Scientist: The target is an L,D-transpeptidase catalytic domain-containing protein from Gammaproteobacteria, paired with a 79-residue minibinder.

Target: MSTWADVDLIKVDKSKRRMYLIDGNEVIREFRIALGKQPKGHKTTEGDQRTPEGLYFLDFILEDSKYYRSVHISYPNAQDLENARRFNLNPGGNIKIHGLKNGETKSASYIQSFDWTNGCIALTNQEMDEFIELVELGTPIEIYW

Starting binder: QRRYMSFEEFLARPRLRAYYLAQFRLFLELERRNGDKTLKDRFFKALAGPSPDSDPEESAAQKAFFEEMFEWLEREARQ

The two are predicted to dock like this:
């Protein structure tokens, strides 16, 4: 049943605001995403409004999020924490892929036309449903500019 | 259907288990080399910290999951 498509890698091209779900060598789904309000550059500090860059994993799902549904990614990783230690920084956390704010009345196409998060990656609610149907916990996500 | 990942579901995910075990073992090695024993605590606090995008019940569920995972990692990484 799950042999239709098994997503084994997620790629996020921040410069294009695109997320690609990949099965082997094939992109099987592509989403237009919104990023943190400071979209360029790797997240290093709590509150910097940047979306992380690097390799992470999907590790936890929240079905009743203030942003519809959300999937936690494994930011910060060991490298992020060591860098933060060396420079005496708080790297932050709780970076997620999530839907739109609950109760939003503006169109999804309008909301997703700009980078509005504090560092998370936003999908529309319908895209979030499709995302969760296609991925599983433990799927790697590679985020780059 | 509820999609909270319970600790049992974490144990059923070999790639995720392997990832966190590798990260935890790296922290143990860095603690040994550098003498800084706070890296594991910082890792836990970063993962289990309050989430501004979740209500308190969801934040508590996330925290409880990572607490259980961390206890398991402590046992497994030292085996």
């Amino acid at each position: 049943m799950s042999t239709w498509a098994d997503v084994d890698l997620i790629k996020v091209d921040k410069s294009k605001r695109r997320m690609y779900l990949i099965d082997g060598n094939e992109v099987i789904r592509e989403f237009r995403i919104a990023l943190g309000k400071q979209p360029k550059g790797h997240k290093t500090t709590e509150g910097d409004q940047r979306t992380p860059e690097g390799l992470y994993f999907l590790d936890f799902i929240l079905e009743d999020s203030k942003y519809y549904r959300s999937v936690h990614i494994s930011y910060p990783n060991a490298q992020d924490l060591e860098n933060a230690r060396r420079f005496n920084l708080n790297p932050g956390g709780n970076i997620k892929i999530h839907g739109l704010k609950n109760g939003e009345t503006k169109s999804a196409s309008y909301i997703q036309s700009f980078d509005w998060t504090n560092g998370c990656i936003a999908l529309t609610n319908q895209e979030m449903d499709e995302f969760i149907e296609l991925v599983e916990l433990g799927t790697p996500i590679e985020i780059y500019w | 259907q509820r999609r909270y990942m319970s600790f049992e579901e974490f144990l059923a995910r070999p790639r995720l288990r392997a990832y966190y075990l590798a990260q935890f073992r790296l922290f143990l090695e860095l603690e040994r080399r550098n003498g800084d024993k706070t890296l594991k605590d910082r890792f836990f606090k970063a993962l289990a910290g309050p989430s501004p995008d979740s209500d308190p019940e969801e934040s508590a569920a996330q925290k409880a999951f990572f607490e259980e995972m961390f206890e398991w990692l402590e046992r497994e990484a030292r085996q």

What is the site like?

Colleague: It spans target strand residues F57 to L62, a helix bearing A78, L81 and R85, and loops including N94, N118 and L137. All structures and outcomes here, whether gains, losses or ties, are computed rather than measured.

Scientist: Each design is compared with the reference, the best binder so far. What does the binder replacement D53->E do?

Colleague: Predicted affinity is higher, making this the reference. In a binder loop, D53 only rests against target Y67. Glutamate keeps that contact and hydrogen-bonds to target Y67 and N118, probably thanks to its extra reach.

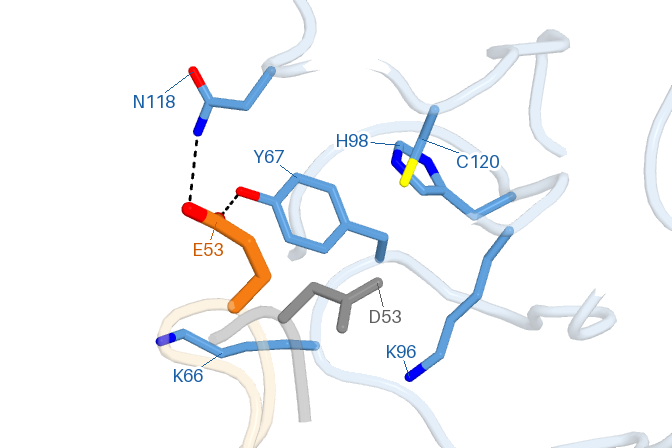
D53->E near target Y67 and N118, with the old side chain gray, the new one orange and target residues blue. These views use one predicted model apiece and draw its polar contacts as dashes; the discussion ignores those that don't recur across predictions.

Scientist: And D55->A, in the same loop?

Colleague: That ranks far lower. Either residue only grazes the target, but binder E53 trades its bond to target N118 for a salt bridge with K96, and binder R3 loses its backbone bond to target E63. The aspartate may hold the loop in shape.

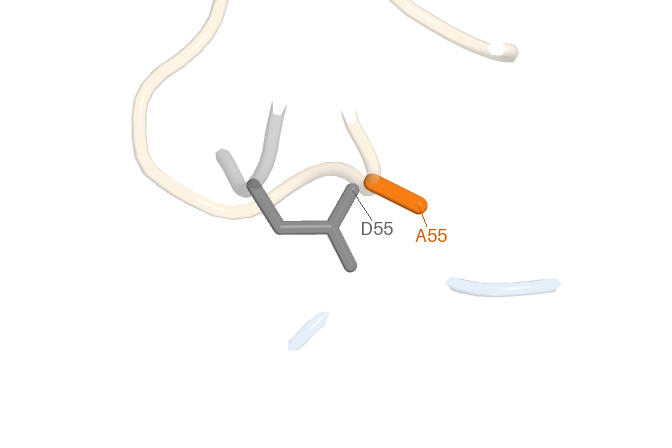
D55->A, with no target residue close enough to draw.

Scientist: How about L16->K + L47->F?

Colleague: The pair is predicted to be severely damaging, and no reliable binding pose emerges. L16, in binder helix 2, lies against target D59 and G138, while L47 in helix 3 hardly reaches H72 and Y75. Burying a charge at 16 could be costly, but the two effects cannot be separated.

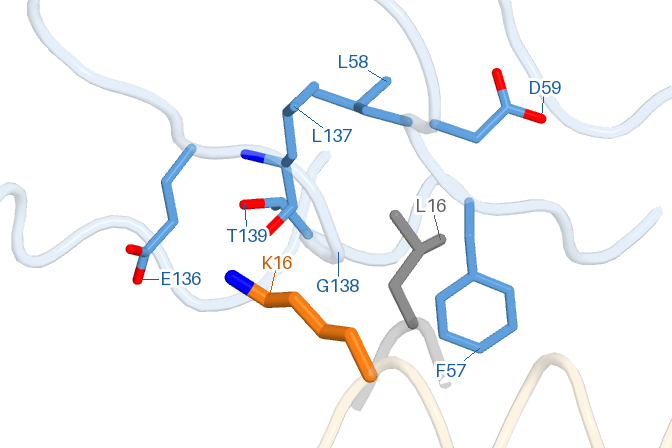
L16->K laid onto the earlier pose, near target F57, D59, L137 and G138.

Scientist: What happens with D36->Q?

Colleague: It is expected to reduce affinity. Binder loop residue D36 sits against target R85, which glutamine scarcely reaches. A negative charge probably suits that arginine better.

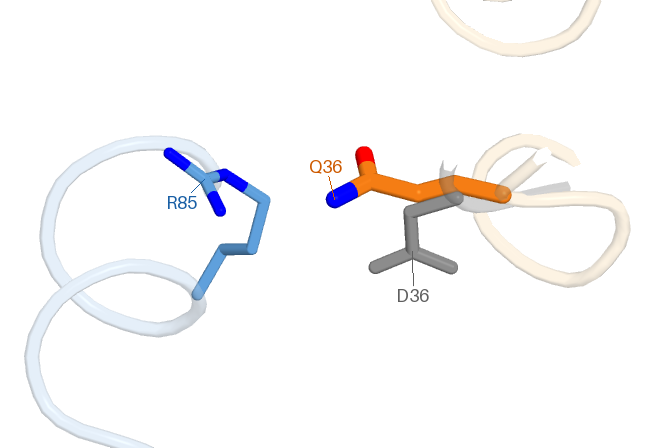
D36->Q beside target R85.

Scientist: What about Y4->A + Y19->A?

Colleague: The modelled interface improves, and both enter the reference. Near the binder's N-terminus, A4 keeps target F60 but gives up L62. In helix 2, A19 keeps target F57 but loses the hydrogen bond to S74. Meanwhile binder R15 gains a salt bridge with target D6 and a bond to V7's backbone. Less bulk may let the helix settle differently, though neither replacement can be credited alone.

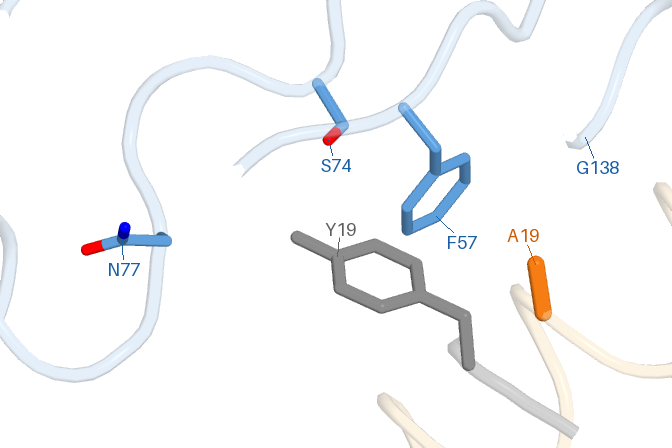
Y19->A near target F57 and S74.

Scientist: Does N34->Y matter?

Colleague: It is predicted to be tolerated, with no real gain, so the reference stays. Neither residue at this helix 2 position keeps a lasting hold on the target.

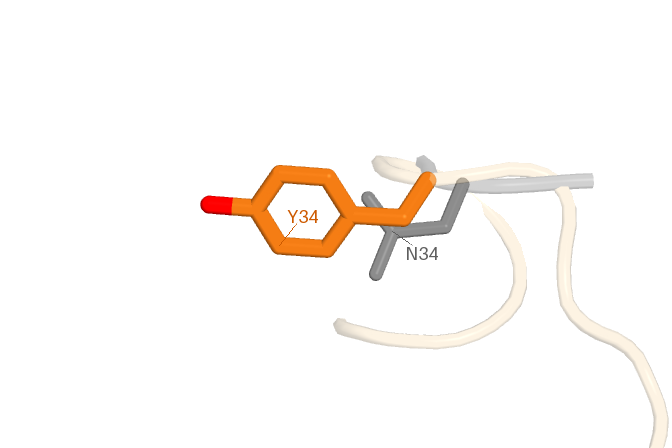
N34->Y, with no target residue within drawing range.

Scientist: And M5->Q?

Colleague: This design ranks higher and becomes the reference. In the N-terminal loop, glutamine keeps methionine's contacts with target F60 and L137 and its backbone bond to I61. Its amide adds a hydrogen bond to target D59's backbone, which methionine's side chain cannot donate and which may explain the gain.

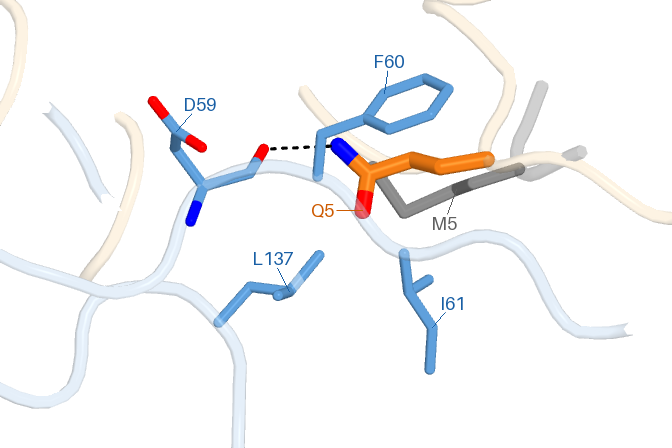
M5->Q among target D59, F60, I61 and L137.

Scientist: What does A19->S give?

Colleague: Lower predicted affinity. Both residues touch target F57, but a hydroxyl probably suits that aromatic face less well, and serine is a poorer helix former. Binder L30 and N34 also lose contacts with the target helix.

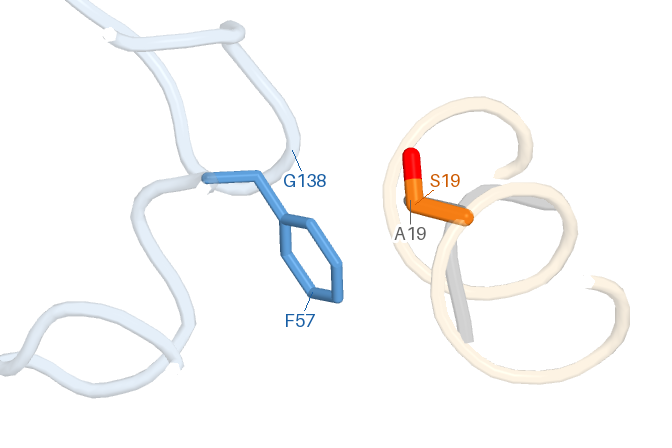
A19->S near target F57 and G138.

Scientist: How does R42->T + A46->N fare?

Colleague: The modelled interface deteriorates. In binder helix 3, position 42 moves from target R85 to L81, and position 46 keeps P76 but loses G92. Both new residues favor helices less, which might contribute.

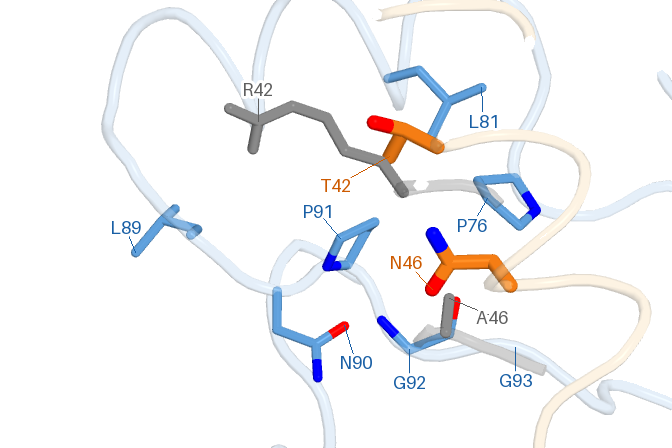
R42->T + A46->N near target P76, L81 and G92.

Scientist: And Y20->Q, in helix 2?

Colleague: It is predicted to be advantageous, and the reference takes it up. Tyrosine touches target F57 and hydrogen-bonds to D59; glutamine keeps only F57, while binder A4 regains target F60. The contacts don't clearly explain the gain, though a slimmer side chain may fit more easily.

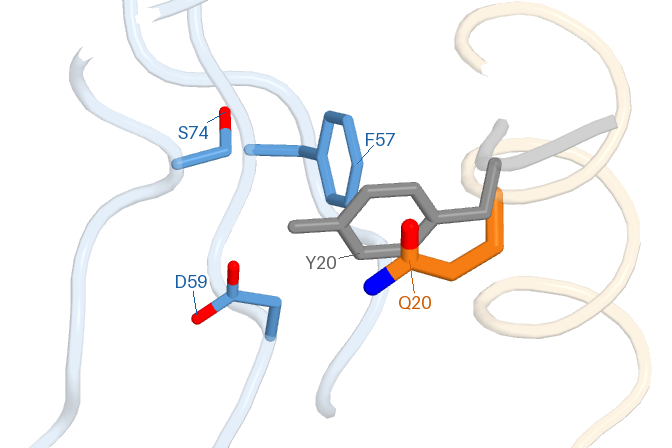
Y20->Q near target F57, D59 and S74.

Scientist: What about L47->A + E58->S?

Colleague: Predicted affinity is much lower. Binder position 47 loses its backbone bond to target N94. In helix 4, E58 lies against target L62 and S65 and bonds to K66's backbone, whereas serine seems too short, only brushing L62. The binder's N-terminal backbone bonds to target I61 and E63 also disappear.

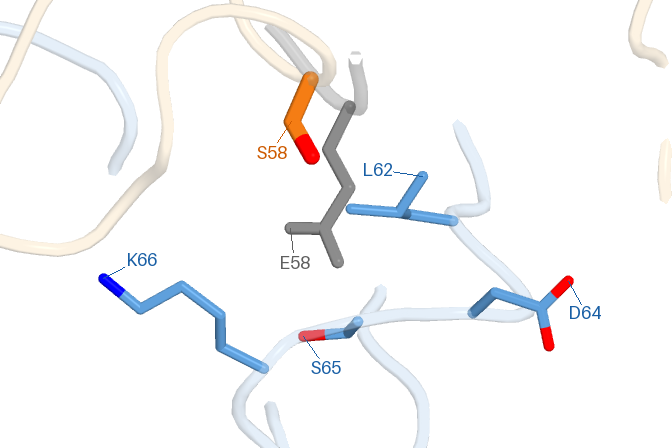
E58->S near target L62, S65 and K66.

Scientist: And A4->P + F43->P + E58->Q?

Colleague: The modelled interface deteriorates sharply. The pose moves, and all three positions let go of the target: 4 of F60, 43 of L81, and 58 of L62, S65 and K66. Proline inside helix 3 is a plausible cause, since it breaks helical hydrogen bonding, but it isn't isolated.

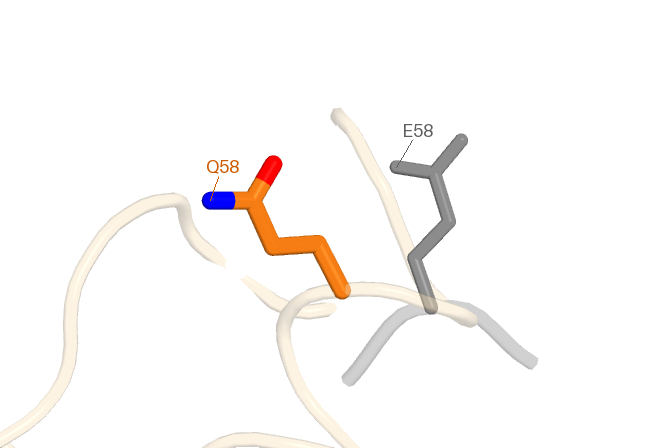
E58->Q with the old binder laid onto the new pose and no target residue close enough to draw.

Scientist: What does A19->G do?

Colleague: It ranks far lower. Without the methyl group, contact with target F57 almost vanishes, and binder R3 and A4 lose target E63 and F60. Glycine probably loosens the helix as well.

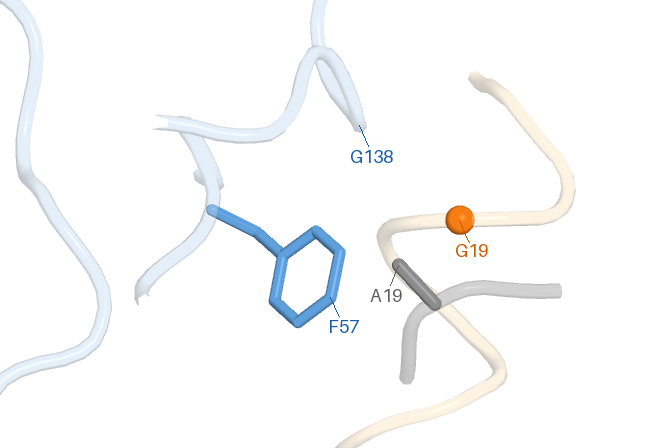
A19->G beside target F57 and G138.

Scientist: How about R42->M?

Colleague: Predicted affinity is essentially unchanged, so the reference keeps arginine. Methionine retains target R85 and adds L81 and A84. A long aliphatic stretch seems sufficient here, with or without charge.

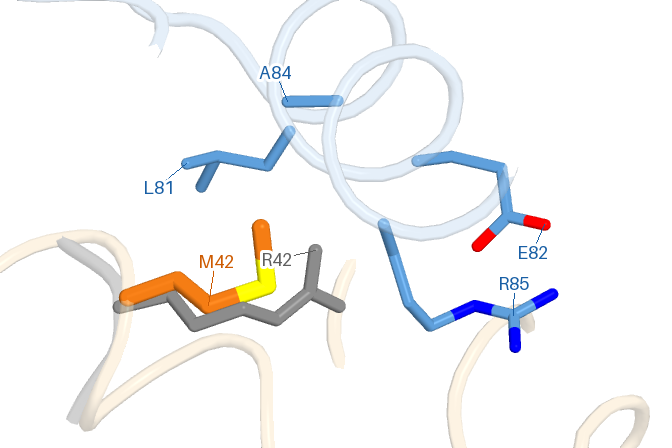
R42->M near target L81, A84 and R85.

Scientist: And R3->H + N34->V + Q62->N?

Colleague: Together they are expected to reduce affinity. The binder shifts, position 3 loses its backbone bond to target E63, and valine at 34 cannot hydrogen-bond to target E82. In helix 4, position 62 loses target F60 and N94, perhaps because asparagine is shorter. Any of these could be responsible.

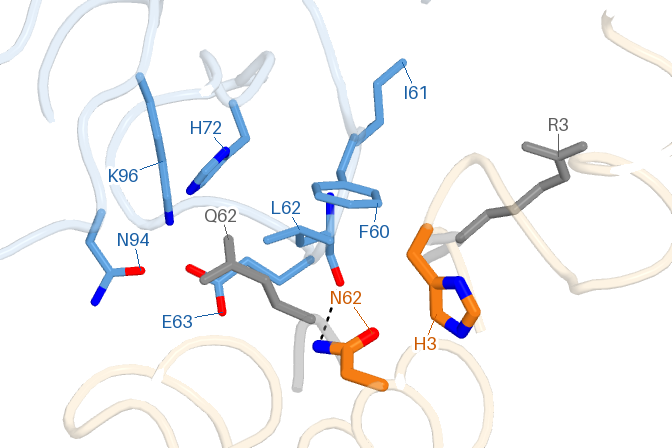
R3->H + Q62->N near target F60, E63 and N94.

Scientist: What comes of Q5->M + F43->W + G49->A?

Colleague: This combination is expected to enhance affinity and becomes the reference. Binder M5 gives up the bond to target D59 but adds packing on I61. W43 covers target L81, as phenylalanine does, and loop residue A49 gains a backbone bond to target N94. Since glutamine ranks above methionine as a single replacement, the benefit may come from 43, 49 or both.

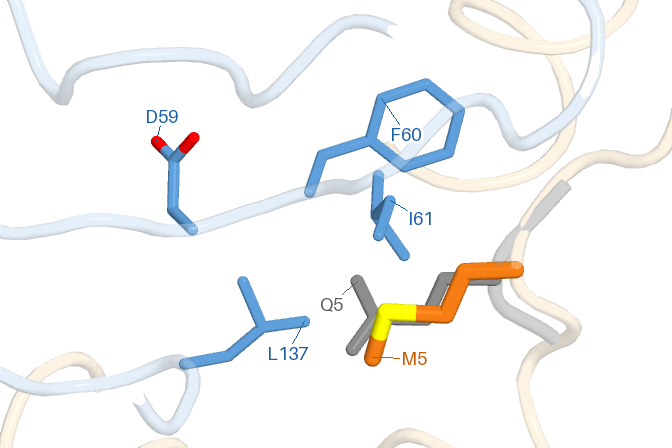
Q5->M among target D59, F60, I61 and L137.

Scientist: And R2->K + F27->V?

Colleague: It ranks about level, and the reference stands. Binder position 2 loses target L62, and the smaller valine in helix 2 keeps A78 but not L81. New contacts from binder Q23, L30 and N34 may compensate.

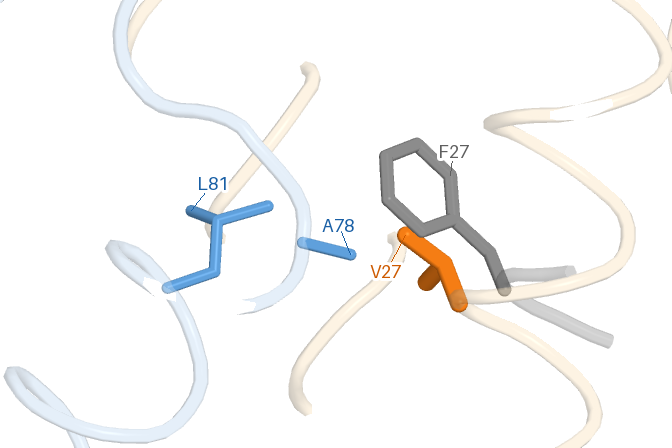
F27->V near target A78 and L81.

Scientist: What about F24->Y?

Colleague: The predicted effect is neutral, so it isn't kept. Neither ring at this helix 2 position steadily contacts the target, which likely leaves the hydroxyl little to add.

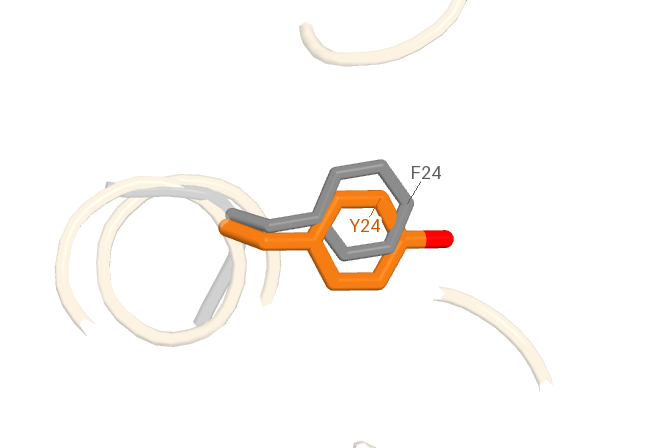
F24->Y, with no target residue near enough to draw.

Scientist: And A4->Y + E9->D + Q20->Y?

Colleague: That is predicted to be strongly damaging. Binder Y4 touches target L62 instead of F60, and position 9 in helix 1 stays off the interface. Y20 regains hydrogen bonds to target D59, but binder E53 and E58 lose theirs to the backbones of target N118 and K66. The restored rings may disturb the fit, though D9 could also contribute.

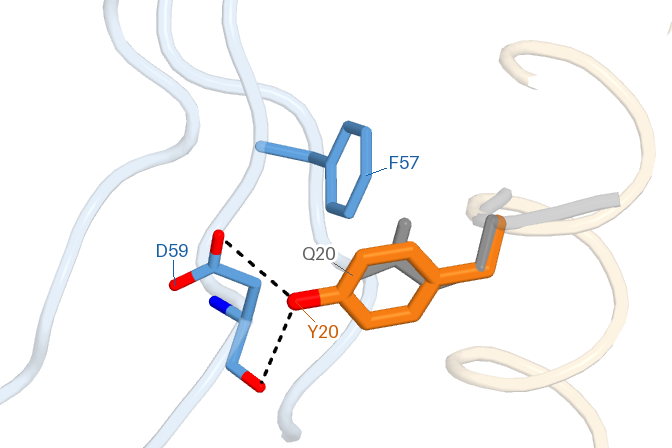
Q20->Y near target F57 and D59.

Scientist: Which design is best overall?

Colleague: The reference carrying Y4->A + Y19->A + Y20->Q + F43->W + G49->A + D53->E, with methionine back at 5. It ranks far higher than the start, and its interface is confidently predicted.

Final binder: QRRAMSFEEFLARPRLRAAQLAQFRLFLELERRNGDKTLKDRWFKALAAPSPESDPEESAAQKAFFEEMFEWLEREARQ

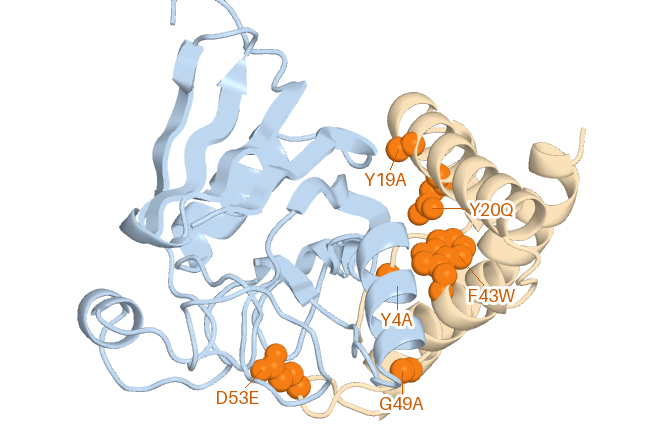
The whole final complex, with the target pale blue, the binder pale orange and side chains differing from the start as orange spheres.

Scientist: So what does this target want from a binder?

Colleague: The predictions favor a close fit over target F57, using binder L16, alanine at 19 and glutamine at 20. The binder's N-terminus should pair its backbone with target I61 and E63, with methionine or glutamine at 5. Binder F65 and F66 cover target F60, and an aromatic at 43 covers L81. Target R85 appears to suit an acid at 36 and a long side chain at 42. Long polar residues, binder E53, E58 and Q62, reach target N118, K66 and N94 respectively.

The predictions argue against serine or glycine at 19, tyrosine at 20 and alanine at 55. From combined replacements only, they also caution against tyrosine at 4, lysine at 16, proline in helix 3 and shortening 58 or 62.